Researcher: The binder covers a surface where a helix meets neighbouring strands and loops on a DUF1659 domain-containing protein from Desulfosporosinus acididurans.

The target sequence is MPVVASAKDSVMVVTYQIGLTEQGSPKLSQRSFPNIKSTSSDQDVYDVAAALYSLQDYPLISVRRDNRVDLTP

The starting minibinder is SKRRARLKKAAEALKKALEIFHNNVFTPNFDDDADPDDADDADDDDDYSSAATIIAILRPVLGDDFAAAVGKTSSLADLLEPLERFVEEEE

Modelled complex:
Amino acid sequence: MPVVASAKDSVMVVTYQIGLTEQGSPKLSQRSFPNIKSTSSDQDVYDVAAALYSLQDYPLISVRRDNRVDLTP
Amino acid sequence: SKRRARLKKAAEALKKALEIFHNNVFTPNFDDDADPDDADDADDDDDYSSAATIIAILRPVLGDDFAAAVGKTSSLADLLEPLERFVEEEE
Repeated sequence: MPVVASAKDSVMVVTYQIGLTEQGSPKLSQRSFPNIKSTSSDQDVYDVAAALYSLQDYPLISVRRDNRVDLTP
Repeated sequence: SKRRARLKKAAEALKKALEIFHNNVFTPNFDDDADPDDADDADDDDDYSSAATIIAILRPVLGDDFAAAVGKTSSLADLLEPLERFVEEEE
């Protein structure tokens, strides 16, 4: 029986630098943005993260998109 | 000015976000009706929706004017018009 994949909302996870540790290493933090439409392009998702973090004083380190899919028979 | 440039960036960021996120609604902080009527349908996980997070990012940029607009709206999309008006008034 073939299963059917049903795309669910994606989550965008942004990593950014909030300072330095006492040892001098970068101190990083993450923030998740759920409820992203599964049909949004990766470019649009990245552009939103970049635009939001251009308003912050924290350097943007990376953007990750977590896609979720339900599989049902 | 730098404030005007930041307001324009904030308005553009909000417009882009509205195109990629399903949930344009944020929960206002209303305690009065919290429990009984909760739909029960639990939103999943909730997340607080990305709207609340986006508002938290925008709030330091905009200050008290934005706090007043948030108190009058119930969705992220409803914030775009006041924000664009703030940009026009600064120019």

How do they fit together?

Modeller: The binder's first helix lies along the target helix that carries V48, A51 and L55. The binder loop that follows runs beside target P34 to K37, and its second helix covers target F33 and L52. Every structure and binding effect here is computed, not measured.

Researcher: The first candidate substitutes F21A in that binder loop. What happens?

Modeller: F21 rests against target F33, P34 and I36. The predicted effect is negative. The binder sits differently, with alanine only grazing target V48. A methyl group probably cannot fill the ring's hydrophobic space.

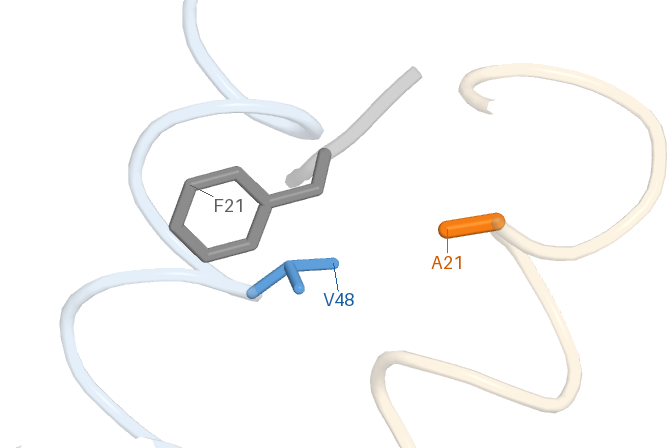
F21A near target V48, with the old binder overlaid on the new pose, the old side chain gray, the new one orange and target residues blue. Here and below, any dashes link polar atoms that lie close in one sampled model; some don't hold up in repeat predictions, and the text doesn't count them.

Researcher: What about I20R with I57L?

Modeller: I20, ending the first helix, nestles among target I36, S40, D44, V45 and V48, and shares a backbone hydrogen bond with K37. I57, in the second helix, touches target F33, L52 and Q56. The pair comes out behind in the prediction. The pose shifts, R20 forms salt bridges with target D44 and D47, and L57 loses target L52. Charge pairing may not repay the lost nonpolar contact, though either substitution could be responsible.

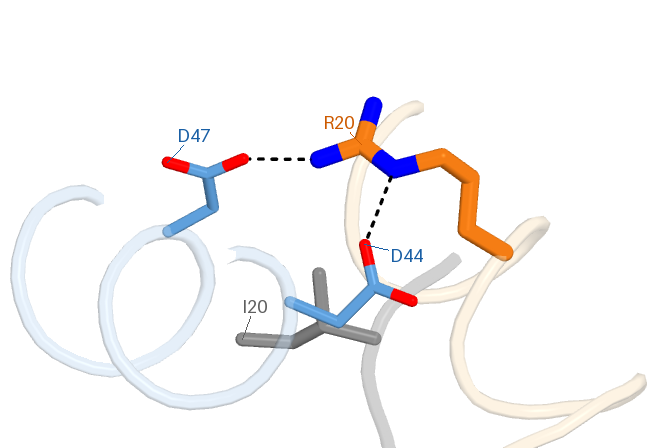
I20R with target D44 and D47, the old binder overlaid on the new pose.

Researcher: And A13V with I20Y?

Modeller: A13, in the first helix, meets target A51, and I20 fills the pocket just described. This candidate is predicted to destabilize the complex severely. No reliable arrangement emerges. Both side chains grow, so crowding at either is plausible.

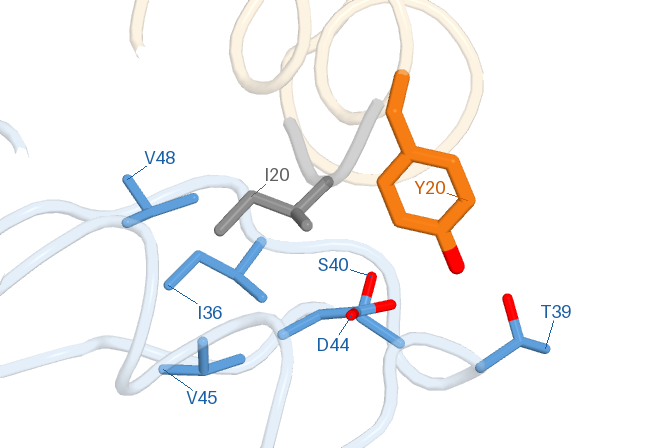
I20Y overlaid on the earlier pose, with target I36, T39, S40, D44, V45 and V48.

Researcher: How does A17K fare?

Modeller: A17, also in the first helix, just brushes target V48. The predicted effect is strongly negative. The binder's placement becomes uncertain, perhaps because a long, charged side chain fits poorly against that valine.

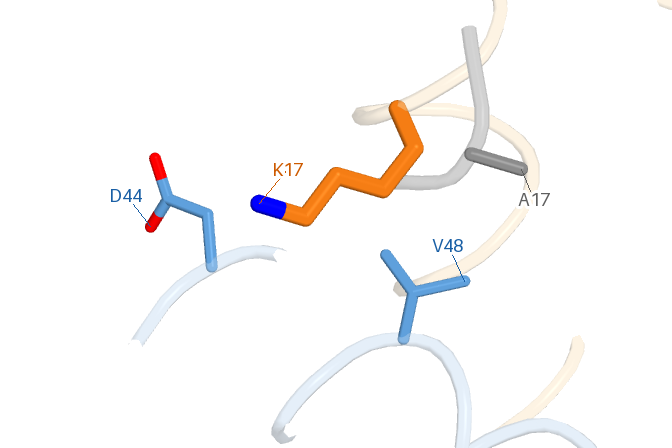
A17K overlaid on the earlier pose, with target D44 and V48.

Researcher: And its neighbour, with K16N?

Modeller: K16 lightly touches target D47, V48 and A51. The candidate falls far behind in the prediction, with no dependable pose. Those light contacts hardly explain it, but asparagine removes a positive charge near an aspartate and is less suited to a helix.

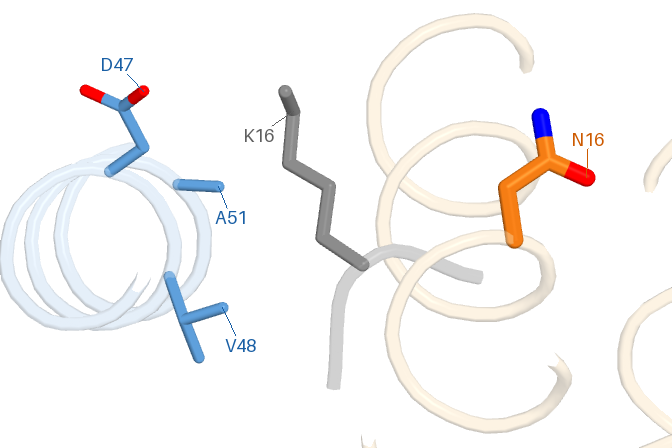
K16N overlaid on the earlier pose, with target D47, V48 and A51.

Researcher: What does D47Q do in the binder's loop?

Modeller: The binder's D47 has no lasting contact with the target. The prediction is essentially unchanged. Glutamine makes none either, so this charge seems to matter little.

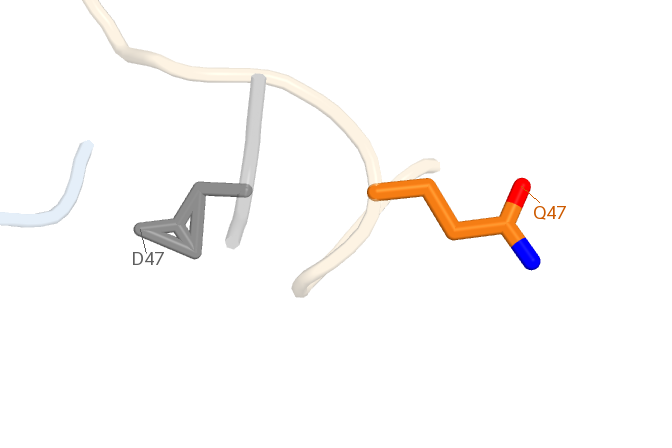
D47Q, the old binder overlaid on the new pose, with no target residue close enough to draw.

Researcher: What about S50E in the second helix?

Modeller: S50 touches target F33 and hydrogen-bonds to the backbone of P34. The predicted effect is about neutral. Glutamate bonds to target N35 instead, while binder H22 loses some contact with target D9. It looks like an even exchange.

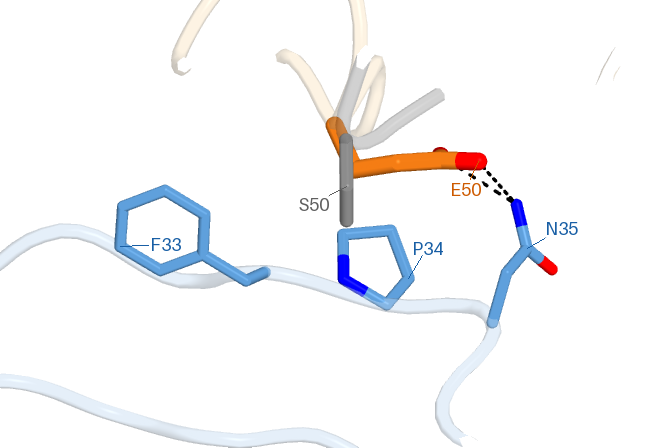
S50E with target F33, P34 and N35.

Researcher: Suppose I20T comes with I57F.

Modeller: I20 occupies the pocket by target V45 and V48, and I57 meets target F33, L52 and Q56. Together the substitutions are predicted to destabilize the complex greatly. No trustworthy pose results. Threonine might underfill its site, or phenylalanine overfill its own.

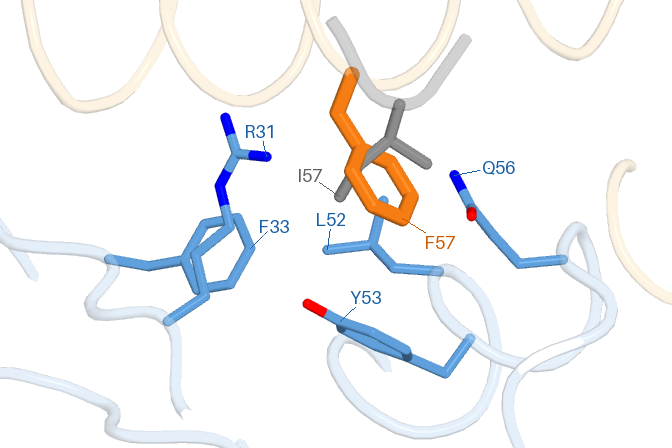
I57F with target R31, F33, L52, Y53 and Q56.

Researcher: And V61G, further along the second helix?

Modeller: V61 only skims target L55. This candidate comes out ahead in the prediction and becomes the baseline. Glycine makes no lasting contact, but binder I54 gains target F33 and I57 gains target Y53, while A10 loses L55. The helix may settle differently, so any benefit seems indirect.

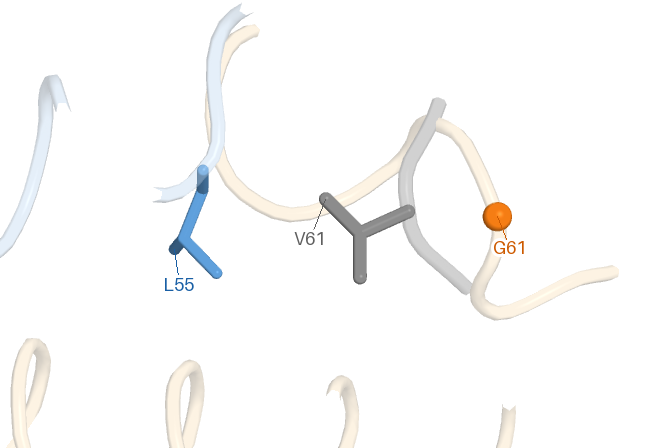
V61G with target L55.

Researcher: What follows from E19R with P60R?

Modeller: E19, in the first helix, grazes target K37 and S40. P60, in the second, makes no steady contact. The predicted effect is positive, and both carry forward. In a shifted pose, R19 forms a salt bridge with target D44 and a backbone hydrogen bond to K37, while binder K16 pairs with target D47. Positive charge plausibly suits this acidic patch. R60 has no stable partner, but removing proline could help its helix, so the credit cannot be divided.

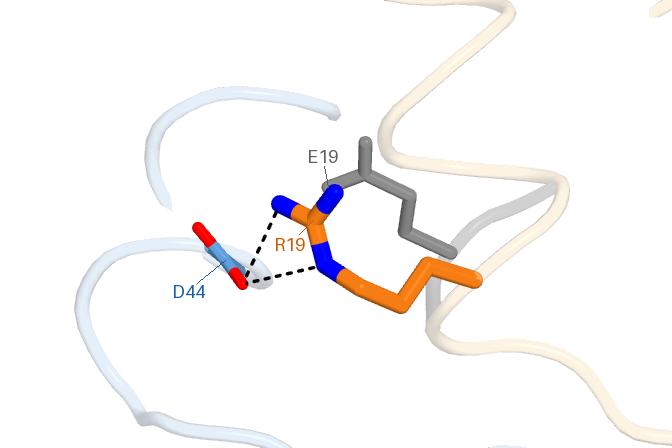
E19R with target D44.

Researcher: How about I20M with H22S?

Modeller: I20 now touches target S40, D44, V45 and V48. H22, in the loop, hydrogen-bonds to target D9 and the backbone of N35, and leans on K37. The pair is predicted to stabilize the complex, giving a new baseline. M20 keeps isoleucine's contacts and also reaches target I36. S22 keeps histidine's hydrogen bonds and adds a bond to the N35 backbone. A flexible pocket filler and a compact polar neighbour may both contribute.

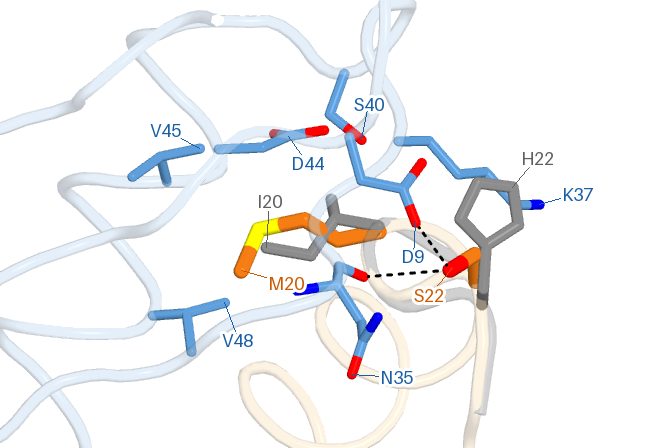
I20M and H22S with target D9, N35, K37, S40, D44, V45 and V48.

Researcher: What of K16F with the binder loop substitution D45Q?

Modeller: K16 has its salt bridge with target D47, and binder D45 just reaches target R31. The predicted effect is strongly negative. F16 only brushes target D44 and V48, Q45 has no steady partner, and binder R19 and M20 both lose target D44. Given K16N, losing lysine is the likelier cause, although D45Q is not tested alone.

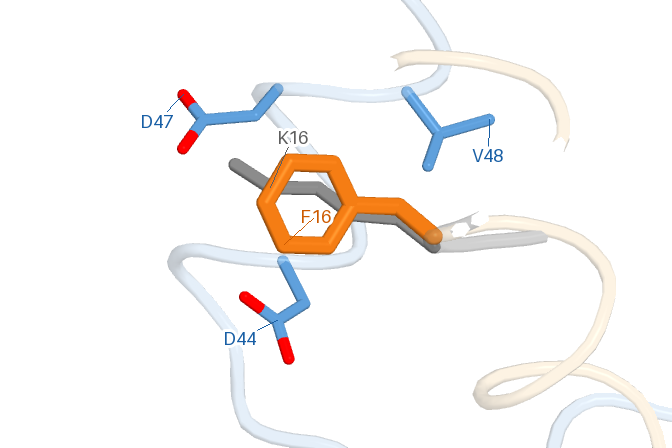
K16F with target D44, D47 and V48.

Researcher: What if G61V puts the valine back?

Modeller: G61 makes only faint contact with target L55. Valine comes out ahead in the prediction and joins the baseline. It now sits against target L55 and Q56, while binder R60 hydrogen-bonds to Q56 and K9 regains L55. The same position favored glycine earlier. The intervening substitutions, perhaps the loss of the neighbouring proline, may now place valine where it is useful.

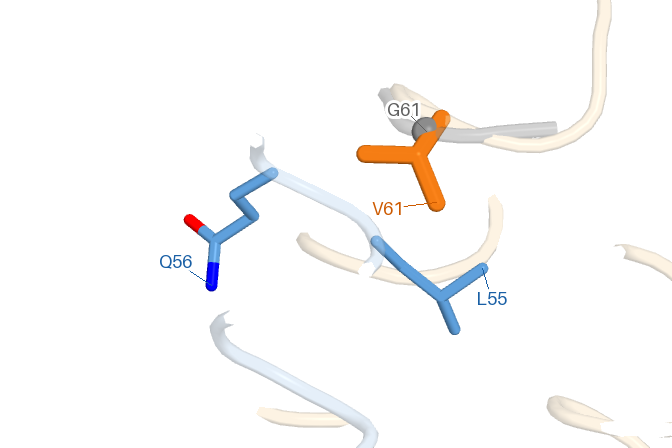
G61V with target L55 and Q56.

Researcher: How does F21A fare on this baseline?

Modeller: F21 still lies against target F33, P34 and I36. The substitution is again predicted to destabilize the complex. Alanine merely skims target N35 and K37, and binder M20 trades target S40 and D44 for M12. The ring seems to help seat its neighbour too.

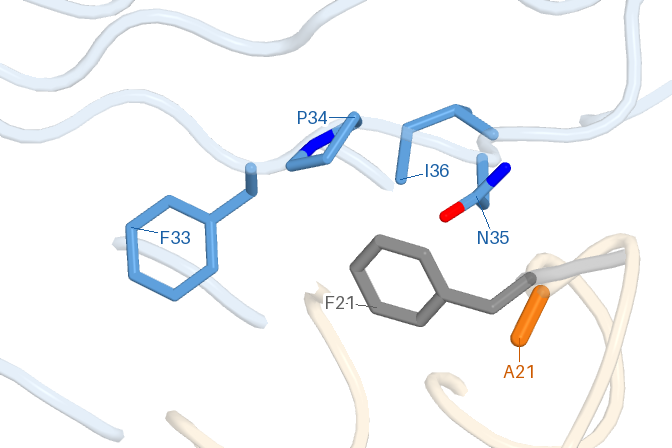
F21A with target F33, P34, N35 and I36.

Researcher: And M20T with T53I?

Modeller: M20 fills its pocket, while T53, in the second helix, touches target F33 and hydrogen-bonds to R31. The prediction puts this candidate far behind. The pose shifts, and T20 only grazes target K37, S40 and D44. I53 keeps both neighbours but loses the hydrogen bond. Threonine is probably too short and polar for the pocket, though it never appears there without another substitution.

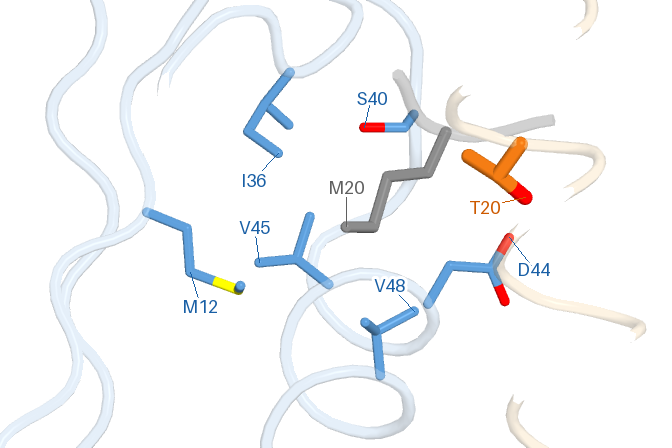
M20T with target M12, I36, S40, D44, V45 and V48.

Researcher: What about M20L alone?

Modeller: M20 touches target I36, S40, D44, V45 and V48, with backbone bonds to K37 and S40. The predicted effect is negative. Leucine keeps all of these, and binder K16 loses its contact with target D44. That explains little, but an unbranched chain may fit the pocket more comfortably.

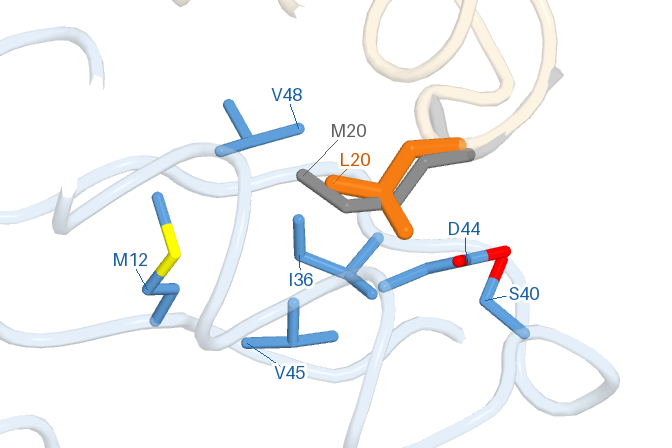
M20L with target M12, I36, S40, D44, V45 and V48.

Researcher: And F21Y?

Modeller: The F21 ring covers target F33, P34 and I36. Tyrosine comes out behind in the prediction. It hydrogen-bonds to the backbone of target P34 but leaves F33, and binder S22 loses its bond to target D9 and its backbone pairing with N35. Accommodating the hydroxyl may pull the loop out of line.

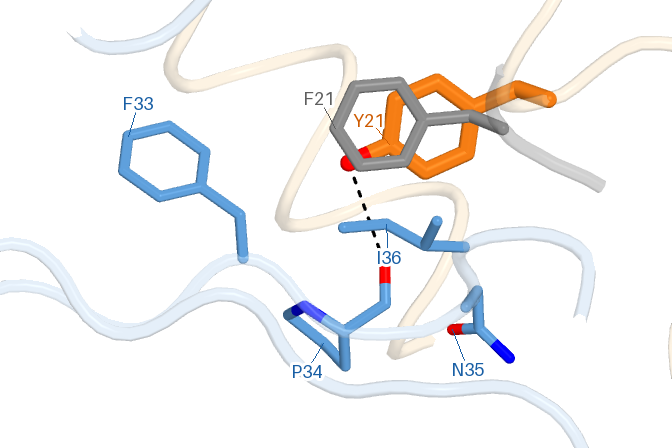
F21Y with target F33, P34, N35 and I36.

Researcher: What does R6L do, early in the first helix?

Modeller: R6 lies against target L55 and hydrogen-bonds to its backbone. The substitution is predicted to destabilize the complex. Leucine still touches L55 but cannot make that bond with its side chain, and binder K9 loses target A51. Arginine probably anchors this end of the helix.

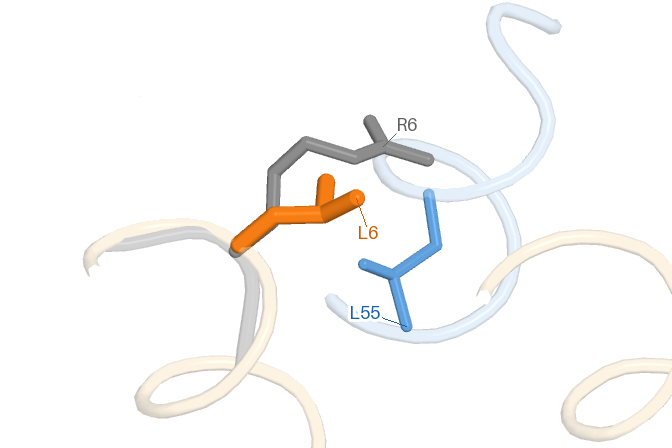
R6L with target L55.

Researcher: How about S22N with T53Q?

Modeller: S22 hydrogen-bonds to target D9 and N35, while T53 bonds to target R31 and touches F33. The pair comes out level in the prediction, so the baseline stays. N22 retains the D9 bond and the backbone pairing with N35. Q53 still touches F33 but bonds to the backbone of target S32 instead. Both positions seem to accept another polar residue, unless opposing effects cancel.

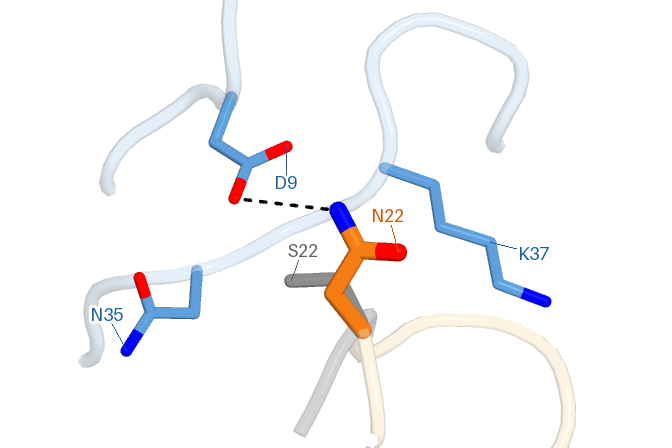
S22N with target D9, N35 and K37.

Researcher: Which design is best overall?

Modeller: The one carrying E19R, I20M, H22S and P60R, with V61 restored. It comes out far ahead of the start in the prediction, and its interface is modelled with confidence.

Its sequence is SKRRARLKKAAEALKKALRMFSNNVFTPNFDDDADPDDADDADDDDDYSSAATIIAILRRVLGDDFAAAVGKTSSLADLLEPLERFVEEEE

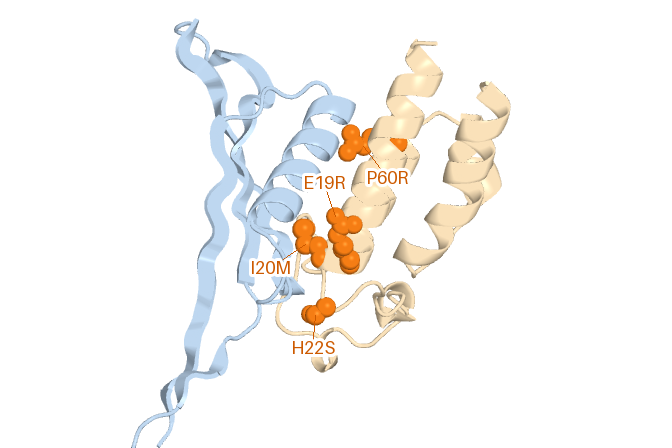
The final complex, with the target pale blue, the binder pale orange and side chains that differ from the start as orange spheres.

Researcher: So what does this target want from a binder?

Modeller: The predictions favor a hydrophobic centre, with methionine at binder position 20 in the pocket by target I36, V45 and V48, and phenylalanine at 21 against target F33 and P34. Beside it, they favor positive side chains at 16 and 19 facing target D47 and D44, and a small alanine at 17. A polar residue at 22 bonds to target D9 while its backbone pairs with N35. Arginine at 6 holds the backbone of target L55. Along the second helix, I54 and I57 supply nonpolar contact, and V61 helps in the later setting, where R60 bonds to target Q56.

They disfavor alanine or tyrosine at 21, lysine at 17, leucine at 6 or 20, and losing the lysine at 16. Arginine, tyrosine and threonine at 20 also look unpromising, though each appears only in a paired substitution.